Biochemist: A tryptophan sits on one of the helices that form this site. The target is an ArsR family transcriptional regulator from Actinomycetes, possibly just one domain, and the binder is a nanobody, numbered sequentially rather than by an antibody scheme.

Target: MADALSAAAEPTRRRLLQLLATGPRTVNELAEHFTVTRSAISQHLAVLADAGLVTARKDGRQRFYRVVPAGIAQLRAEINRFWSTELELLVHDATGTATQQPEEPPQ

Starting nanobody: QVQLAESGGGLVQPGGSLRLSCSASGGTFDFPFMGWYRQAPGKQRELVASIVDFLGIDTNYADSVKGRFTISRDNVEKRVYLEMNNLKPEDTAVYYCNAGSFSGAYWGQGTQVTVSS

Predicted starting complex, target first:
Amino acid sequence: MADALSAAAEPTRRRLLQLLATGPRTVNELAEHFTVTRSAISQHLAVLADAGLVTARKDGRQRFYRVVPAGIAQLRAEINRFWSTELELLVHDATGTATQQPEEPPQ
Amino acid sequence: QVQLAESGGGLVQPGGSLRLSCSASGGTFDFPFMGWYRQAPGKQRELVASIVDFLGIDTNYADSVKGRFTISRDNVEKRVYLEMNNLKPEDTAVYYCNAGSFSGAYWGQGTQVTVSS
Repeated sequence: MADALSAAAEPTRRRLLQLLATGPRTVNELAEHFTVTRSAISQHLAVLADAGLVTARKDGRQRFYRVVPAGIAQLRAEINRFWSTELELLVHDATGTATQQPEEPPQ
Repeated sequence: QVQLAESGGGLVQPGGSLRLSCSASGGTFDFPFMGWYRQAPGKQRELVASIVDFLGIDTNYADSVKGRFTISRDNVEKRVYLEMNNLKPEDTAVYYCNAGSFSGAYWGQGTQVTVSS
């Protein structure tokens, strides 16, 4: 999945990954940690699944989501590369100024 | 709006130690990316150490400080630290705290570290 970094950068999806890192959970269990609808949580999980970061398995009548360990490892490598690149840009912009005012945040 | 404040700088003899601290105020403390940078007179600002907290902790250090400096973070106290041991004259610089997310980054105002015999 080409865009795991984009999938994981969104704050709700980041929290979903953090929760799932501690063990498999149902959508209902995940939704208890958020103020958005269960439908919104399911949509976030679909994005994460398409990015190869989570998977679902039926266990009886329930559907449990879990992290995909290989996908998580790759994501962490991509995050570290993202920040390394962003740091180079931030340092380049900051090096030539006498003031230490914040730069506009990257999007 | 988040503000970062560094402390712990000063004058120290070669071989000495300092502990830098960076505190965040004025907003939600939600920064997966934090780090320390330094800039010596006439030089480009360079990464010293970074700490990424995203599904686990990943740290990275400039080759020149590996084994001597340690970065850490305390999400409860909303701080990041840089423990600097076995300091050398070439470590003399203004040290800047940086905190970032996928939507933006903030710099502190800097703290001077001077290592002089």

Structural biologist: That is the target's Trp83. Every structure and outcome here is a model's prediction, untested by experiment.

Biochemist: Take F33W/L55Y. In CDR1, Phe33 rests on target Ile79 and Trp83. In CDR2, Leu55 meets target Leu17, Gln18 and Ile72, and its backbone hydrogen-bonds to Arg76.

Structural biologist: Predicted binding is weaker, with no reliable pose. Both side chains grow, so crowding is plausible.

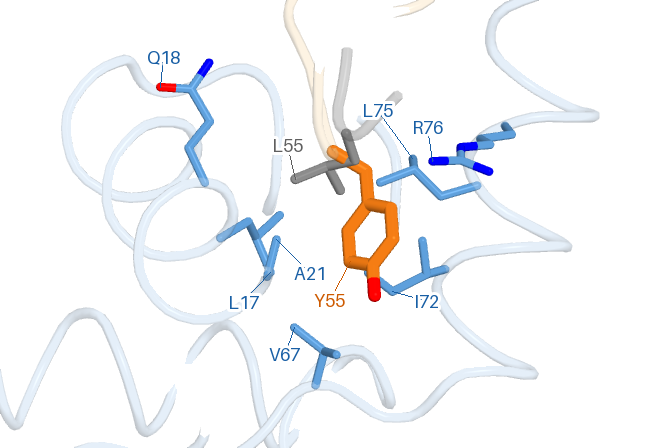
L55Y near target Leu17, Gln18 and Ile72, with the old side chain gray, the new orange and target residues blue. Dashes in these pictures mark polar contacts in a single prediction; the text counts only contacts that most of the models share.

Biochemist: And V52Y/G100L/A105F? CDR2's Val52 grazes target Ile79 and Asn80, while CDR3's Gly100 and Ala105 both brush target Trp83.

Structural biologist: Predicted affinity falls, and the placement is uncertain. Light contact may not mean room for three bulkier residues.

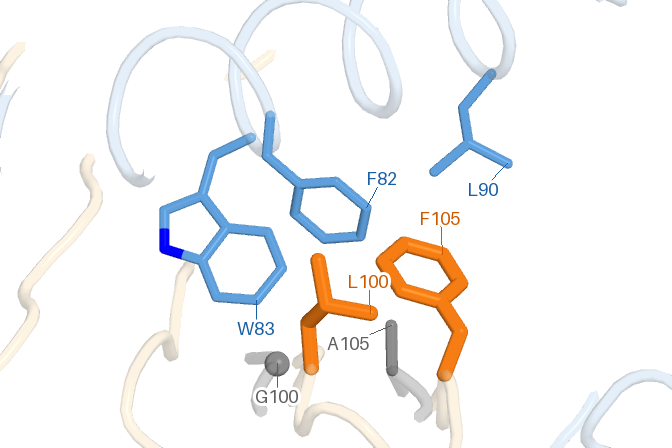
A105F and G100L beside target Phe82, Trp83 and Leu90.

Biochemist: In D30Q/F54Q/G56D, Asp30 starts salt-bridged to target Arg14. Phe54 lies against target Ala8, Arg14, Leu75 and Ile79, and Gly56 skims Arg76.

Structural biologist: This gives weaker predicted binding and no trustworthy pose. Losing both a charge pair and a ring on a largely hydrophobic patch could explain it.

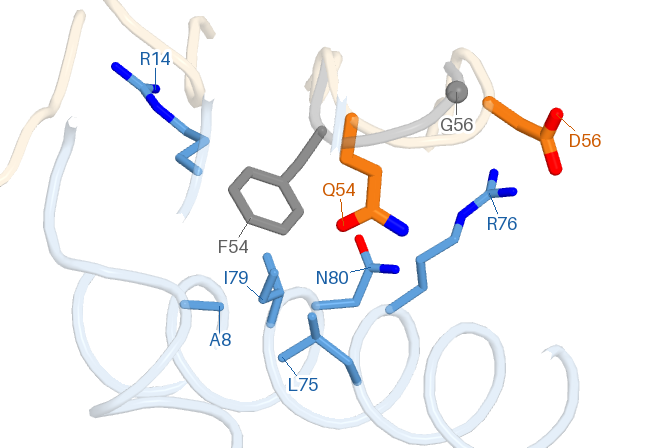
F54Q and G56D among target Ala8, Arg14, Leu75, Arg76 and Ile79.

Biochemist: F54Y/D58N changes that same ring, plus Asp58, which salt-bridges target Arg76 and hydrogen-bonds to Asn80.

Structural biologist: Predicted affinity falls, without a dependable structure. The hydroxyl may suit that greasy patch poorly, and asparagine cannot form the salt bridge.

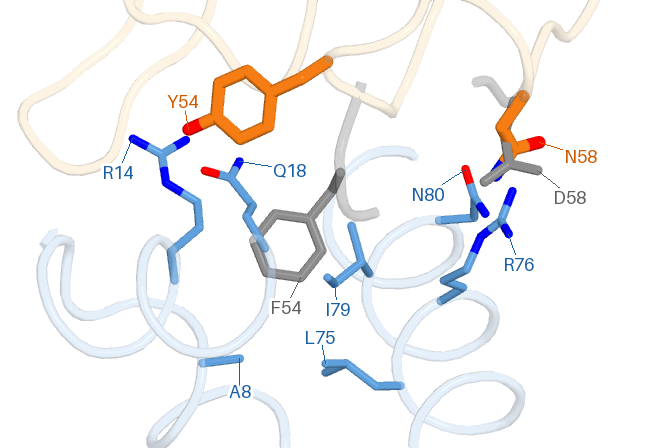
F54Y and D58N with target Arg14, Leu75, Arg76 and Asn80.

Biochemist: What about G56E/N98Y? Gly56 skims target Arg76, and CDR3's Asn98 just reaches target Trp83 and Leu87.

Structural biologist: Predicted binding is essentially unchanged, so the start remains our baseline. Glu56 pairs with target Arg76, and Tyr98 packs against Trp83 and Leu87. As the pose shifts, the nanobody's Phe54 gains a backbone hydrogen bond and Leu55 loses one, so gains and costs may cancel.

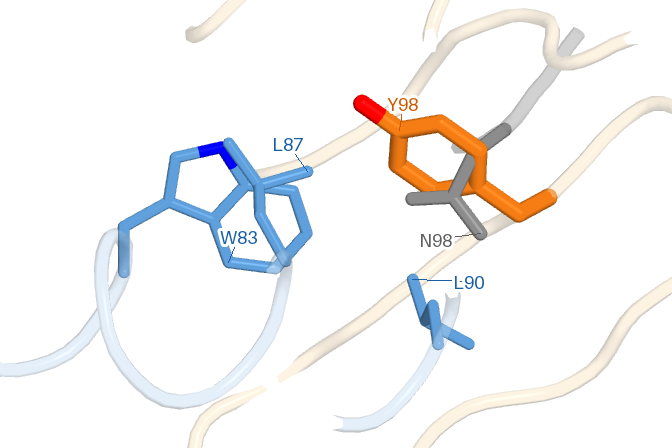
N98Y beside target Trp83, Leu87 and Leu90.

Biochemist: In V52F/I57E, Val52 lightly touches target Ile79 and Asn80, and Ile57 does likewise with target Arg76.

Structural biologist: Binding is predicted to be weaker, with the pose unresolved. As with tyrosine, a ring at nanobody position 52 may be too large, though neither comes alone.

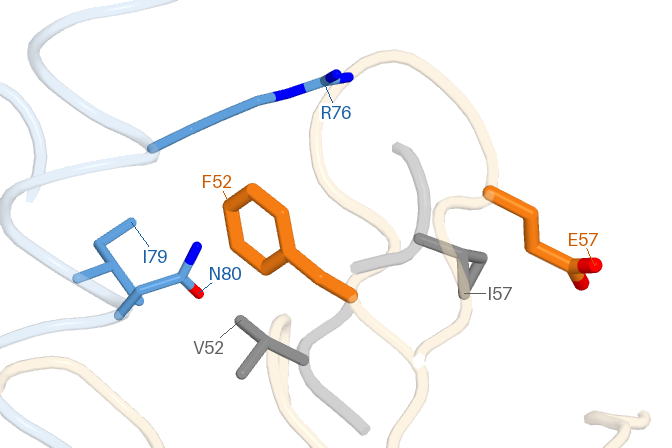
V52F and I57E near target Arg76, Ile79 and Asn80.

Biochemist: Then P32S/F33S/D58N. Pro32 leans on target Arg14, Phe33 on Ile79 and Trp83, and Asp58 engages Arg76 and Asn80.

Structural biologist: Predicted affinity falls, and no convincing complex emerges. The serines strip away nonpolar surface while the charge goes too, and either could matter.

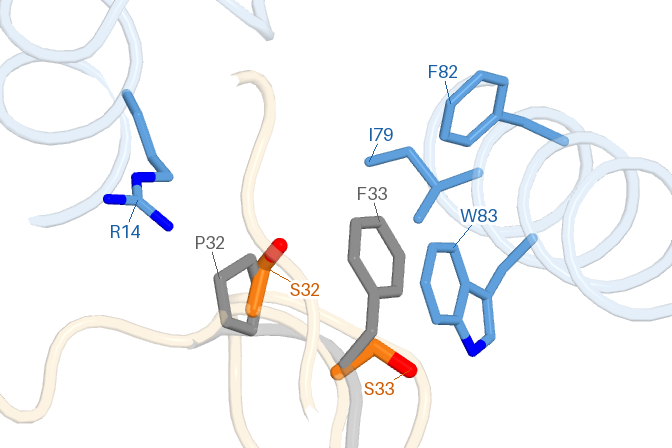
F33S and P32S near target Arg14, Ile79 and Trp83.

Biochemist: How about F33Y/L55I/G100A? Phe33 covers target Ile79 and Trp83, Leu55 meets Leu17, Gln18 and Ile72, and Gly100 brushes Trp83.

Structural biologist: Predicted binding is stronger, and this variant becomes the baseline. In a shifted pose, Tyr33 lies on target Trp83 and Leu87, Ala100 grazes both, and Ile55 keeps Leu17. The nanobody's Asp53 and Phe54 gain backbone hydrogen bonds to target Arg14 and Gln18, though some packing on Leu75 and Ile79 goes. These modest changes may seat the loops better, but no single swap can take credit.

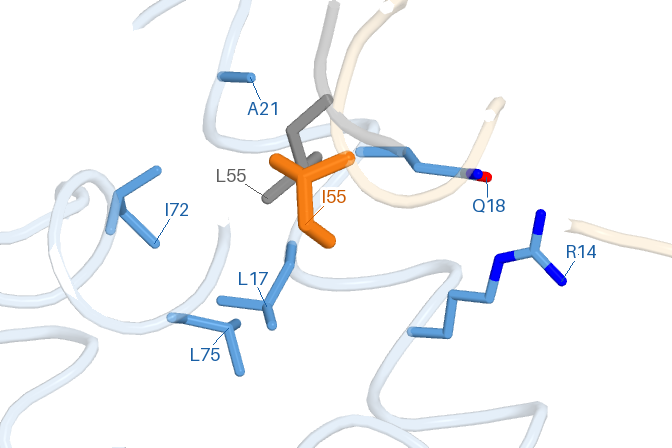
L55I among target Leu17, Gln18, Ala21 and Ile72.

Biochemist: From there, D30N/Y33F/F102Y. Asp30 pairs with target Arg14, Tyr33 covers Trp83 and Leu87, and CDR3's Phe102 contacts target Leu5, Ala9, Phe82 and Trp83.

Structural biologist: Predicted affinity falls steeply, leaving no credible pose. A salt bridge is given up, one hydroxyl disappears and another faces nonpolar residues. Their effects cannot be separated.

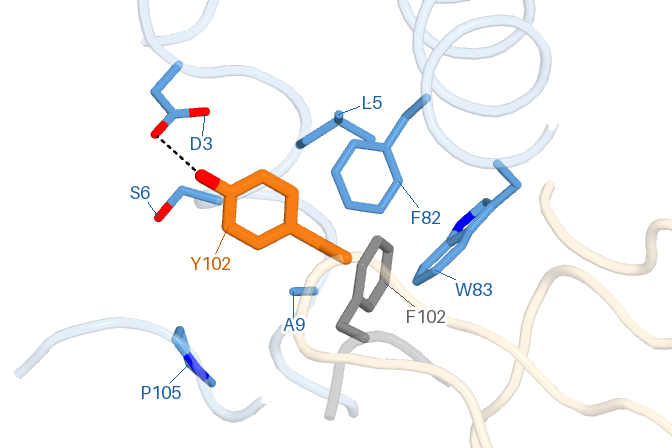
F102Y near target Leu5, Ala9, Phe82 and Trp83.

Biochemist: And P32S/F102L/S103G? Pro32 now rests on target Trp83, Phe102 occupies its nonpolar patch, and Ser103 shares a backbone hydrogen bond with target Glu103.

Structural biologist: Much weaker binding is predicted, with the placement in doubt. Leucine may underfill the patch, while losing proline and adding glycine could loosen both loops.

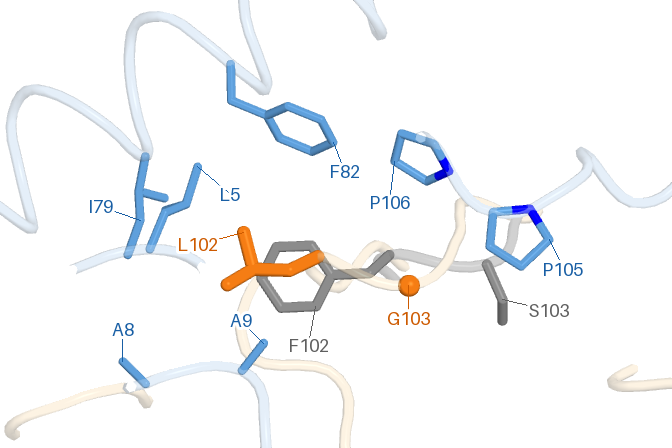
F102L and S103G near target Leu5, Ala9 and Phe82.

Biochemist: In A100Y/S103N/G104R, Ala100 grazes target Trp83 and Leu87, while Ser103 and Gly104 bond backbone to backbone with target Glu103.

Structural biologist: Predicted affinity falls, and the model settles on no pose. Like leucine earlier, tyrosine may crowd nanobody position 100, though the other swaps could be responsible.

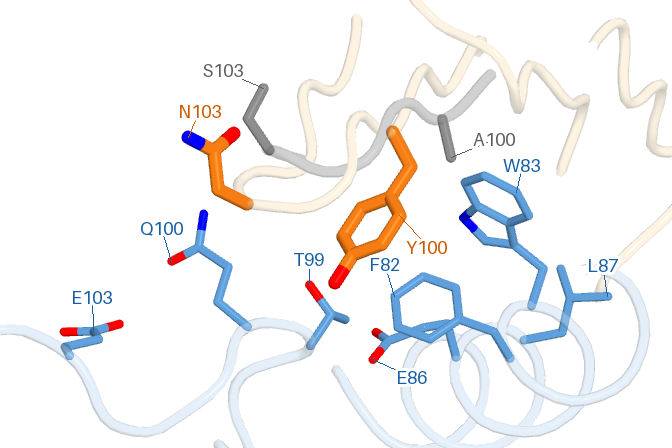
A100Y and S103N beside target Trp83, Leu87 and Glu103.

Biochemist: What of P32N/F102Y? Both old residues touch target Trp83, and Phe102 also reaches Leu5, Ala9 and Phe82.

Structural biologist: Predicted binding is far weaker, with no reliable geometry. Both swaps bring polar groups to hydrophobic surface, where they may lack hydrogen-bond partners.

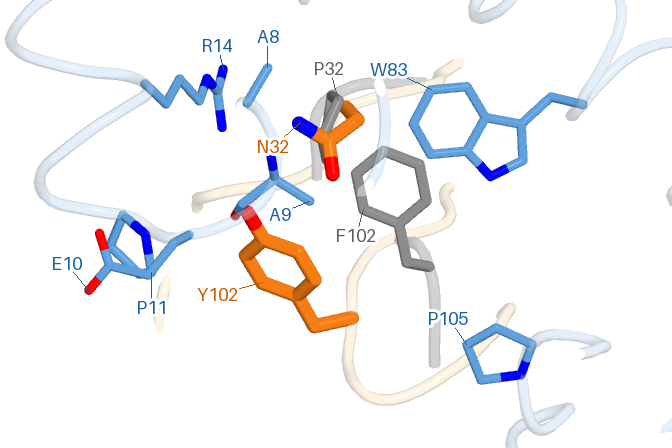
F102Y and P32N near target Ala9, Arg14 and Trp83.

Biochemist: Consider P32V/I57T. Pro32 sits on target Trp83, and Ile57 has a backbone hydrogen bond to target Arg76.

Structural biologist: Predicted affinity falls. Val32 keeps target Trp83, but Thr57 only skims Arg76. The nanobody also loses Asp30's salt bridge and Ser101's backbone bond to target Trp83, so polar contacts may be lost without compensation.

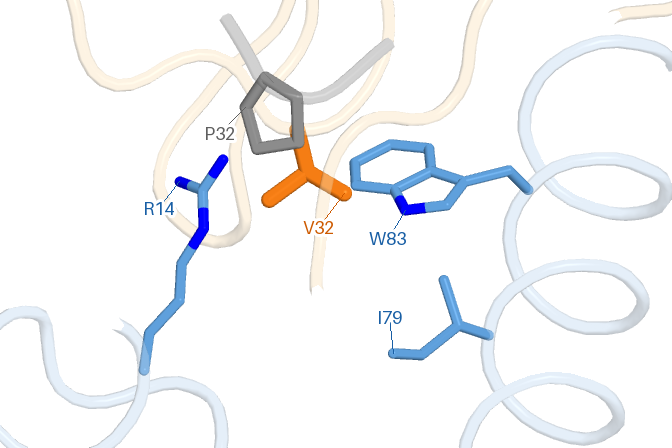
P32V with target Arg14, Ile79 and Trp83.

Biochemist: In S101N/F102G/S103F, Ser101 and Ser103 make backbone bonds to target Trp83 and Glu103 respectively, flanking Phe102 on its patch.

Structural biologist: The prediction is much weaker binding, with no believable pose. Glycine probably leaves the patch empty, and a ring one position along seems no substitute.

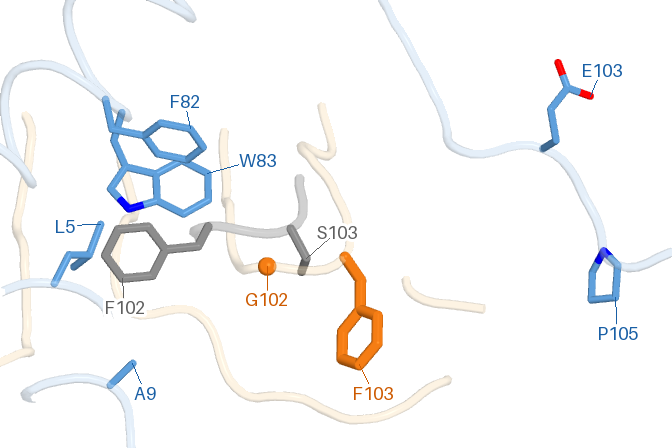
F102G and S103F near target Leu5, Phe82, Trp83 and Glu103.

Biochemist: And P32V/F102W? Pro32 contacts target Trp83, and Phe102 contacts Leu5, Ala9, Phe82 and Trp83.

Structural biologist: Predicted affinity rises sharply, making this the baseline. The pose shifts, with Val32 on target Ile79 and Trp102 spanning Leu5, Ala9, Arg14, Ile79 and Trp83. Nanobody Ser50 gains a hydrogen bond to target Asn80, although Asp30's salt bridge goes. The broad indole probably fills the space between helices better. Valine also appears in a losing variant, which points toward tryptophan, but neither swap comes alone.

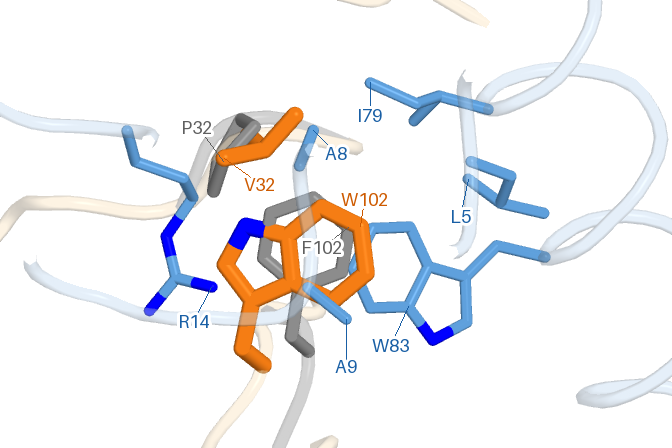
F102W and P32V among target Leu5, Ala9, Arg14, Ile79 and Trp83, with the old binder laid onto the new pose.

Biochemist: Take G56A/D58N. Gly56 skims target Arg76, while Asp58 now packs against it and hydrogen-bonds to target Asn80.

Structural biologist: Predicted binding is far weaker, and the pose is uncertain. Every variant containing D58N loses ground, hinting that the carboxylate matters even without a salt bridge, though other swaps always accompany it.

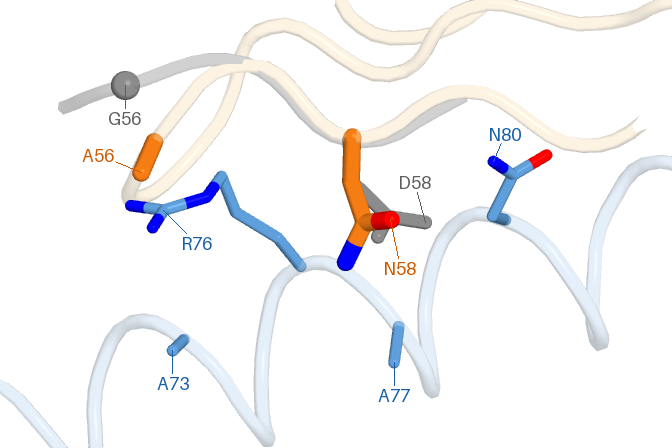
D58N and G56A beside target Arg76 and Asn80.

Biochemist: Which design comes out best overall?

Structural biologist: The one carrying P32V/F33Y/L55I/G100A/F102W. Its modelled interface is confident, and predicted binding is far stronger than at the start.

Final nanobody: QVQLAESGGGLVQPGGSLRLSCSASGGTFDFVYMGWYRQAPGKQRELVASIVDFIGIDTNYADSVKGRFTISRDNVEKRVYLEMNNLKPEDTAVYYCNAASWSGAYWGQGTQVTVSS

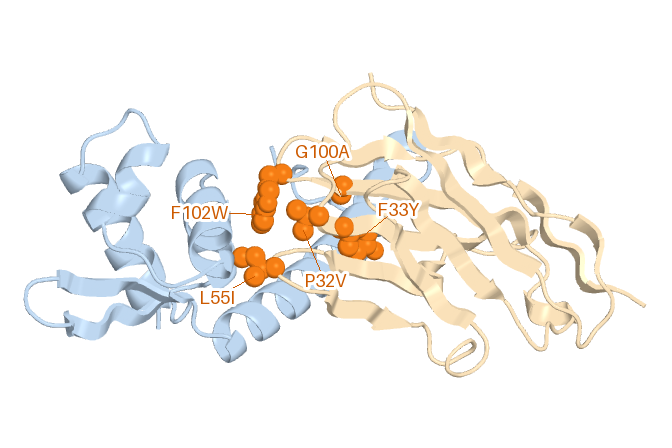
The final complex, target pale blue and nanobody pale orange, with side chains that differ from the start as orange spheres.

Biochemist: So what does this target want from a binder?

Structural biologist: The predictions favor hydrophobic cover around its Trp83 and Ile79. On the nanobody, that means tryptophan at 102, reaching across to target Leu5 and Ala9, tyrosine at 33 over target Trp83 and Leu87, and compact nonpolar residues at 32, 52 and 100. Phe54 and Ile55 cover the patch around target Leu17, with backbone bonds to Arg76, while Ser50 and Asp58 supply hydrogen bonds to target Asn80. Framework Trp107 adds packing on target Leu87 and Val91.

With the caution that these swaps all come in groups, the predictions argue against bulk at nanobody positions 52 and 100, polar replacements at 32 and 54, tyrosine or smaller residues at 102, and neutralizing Asp58.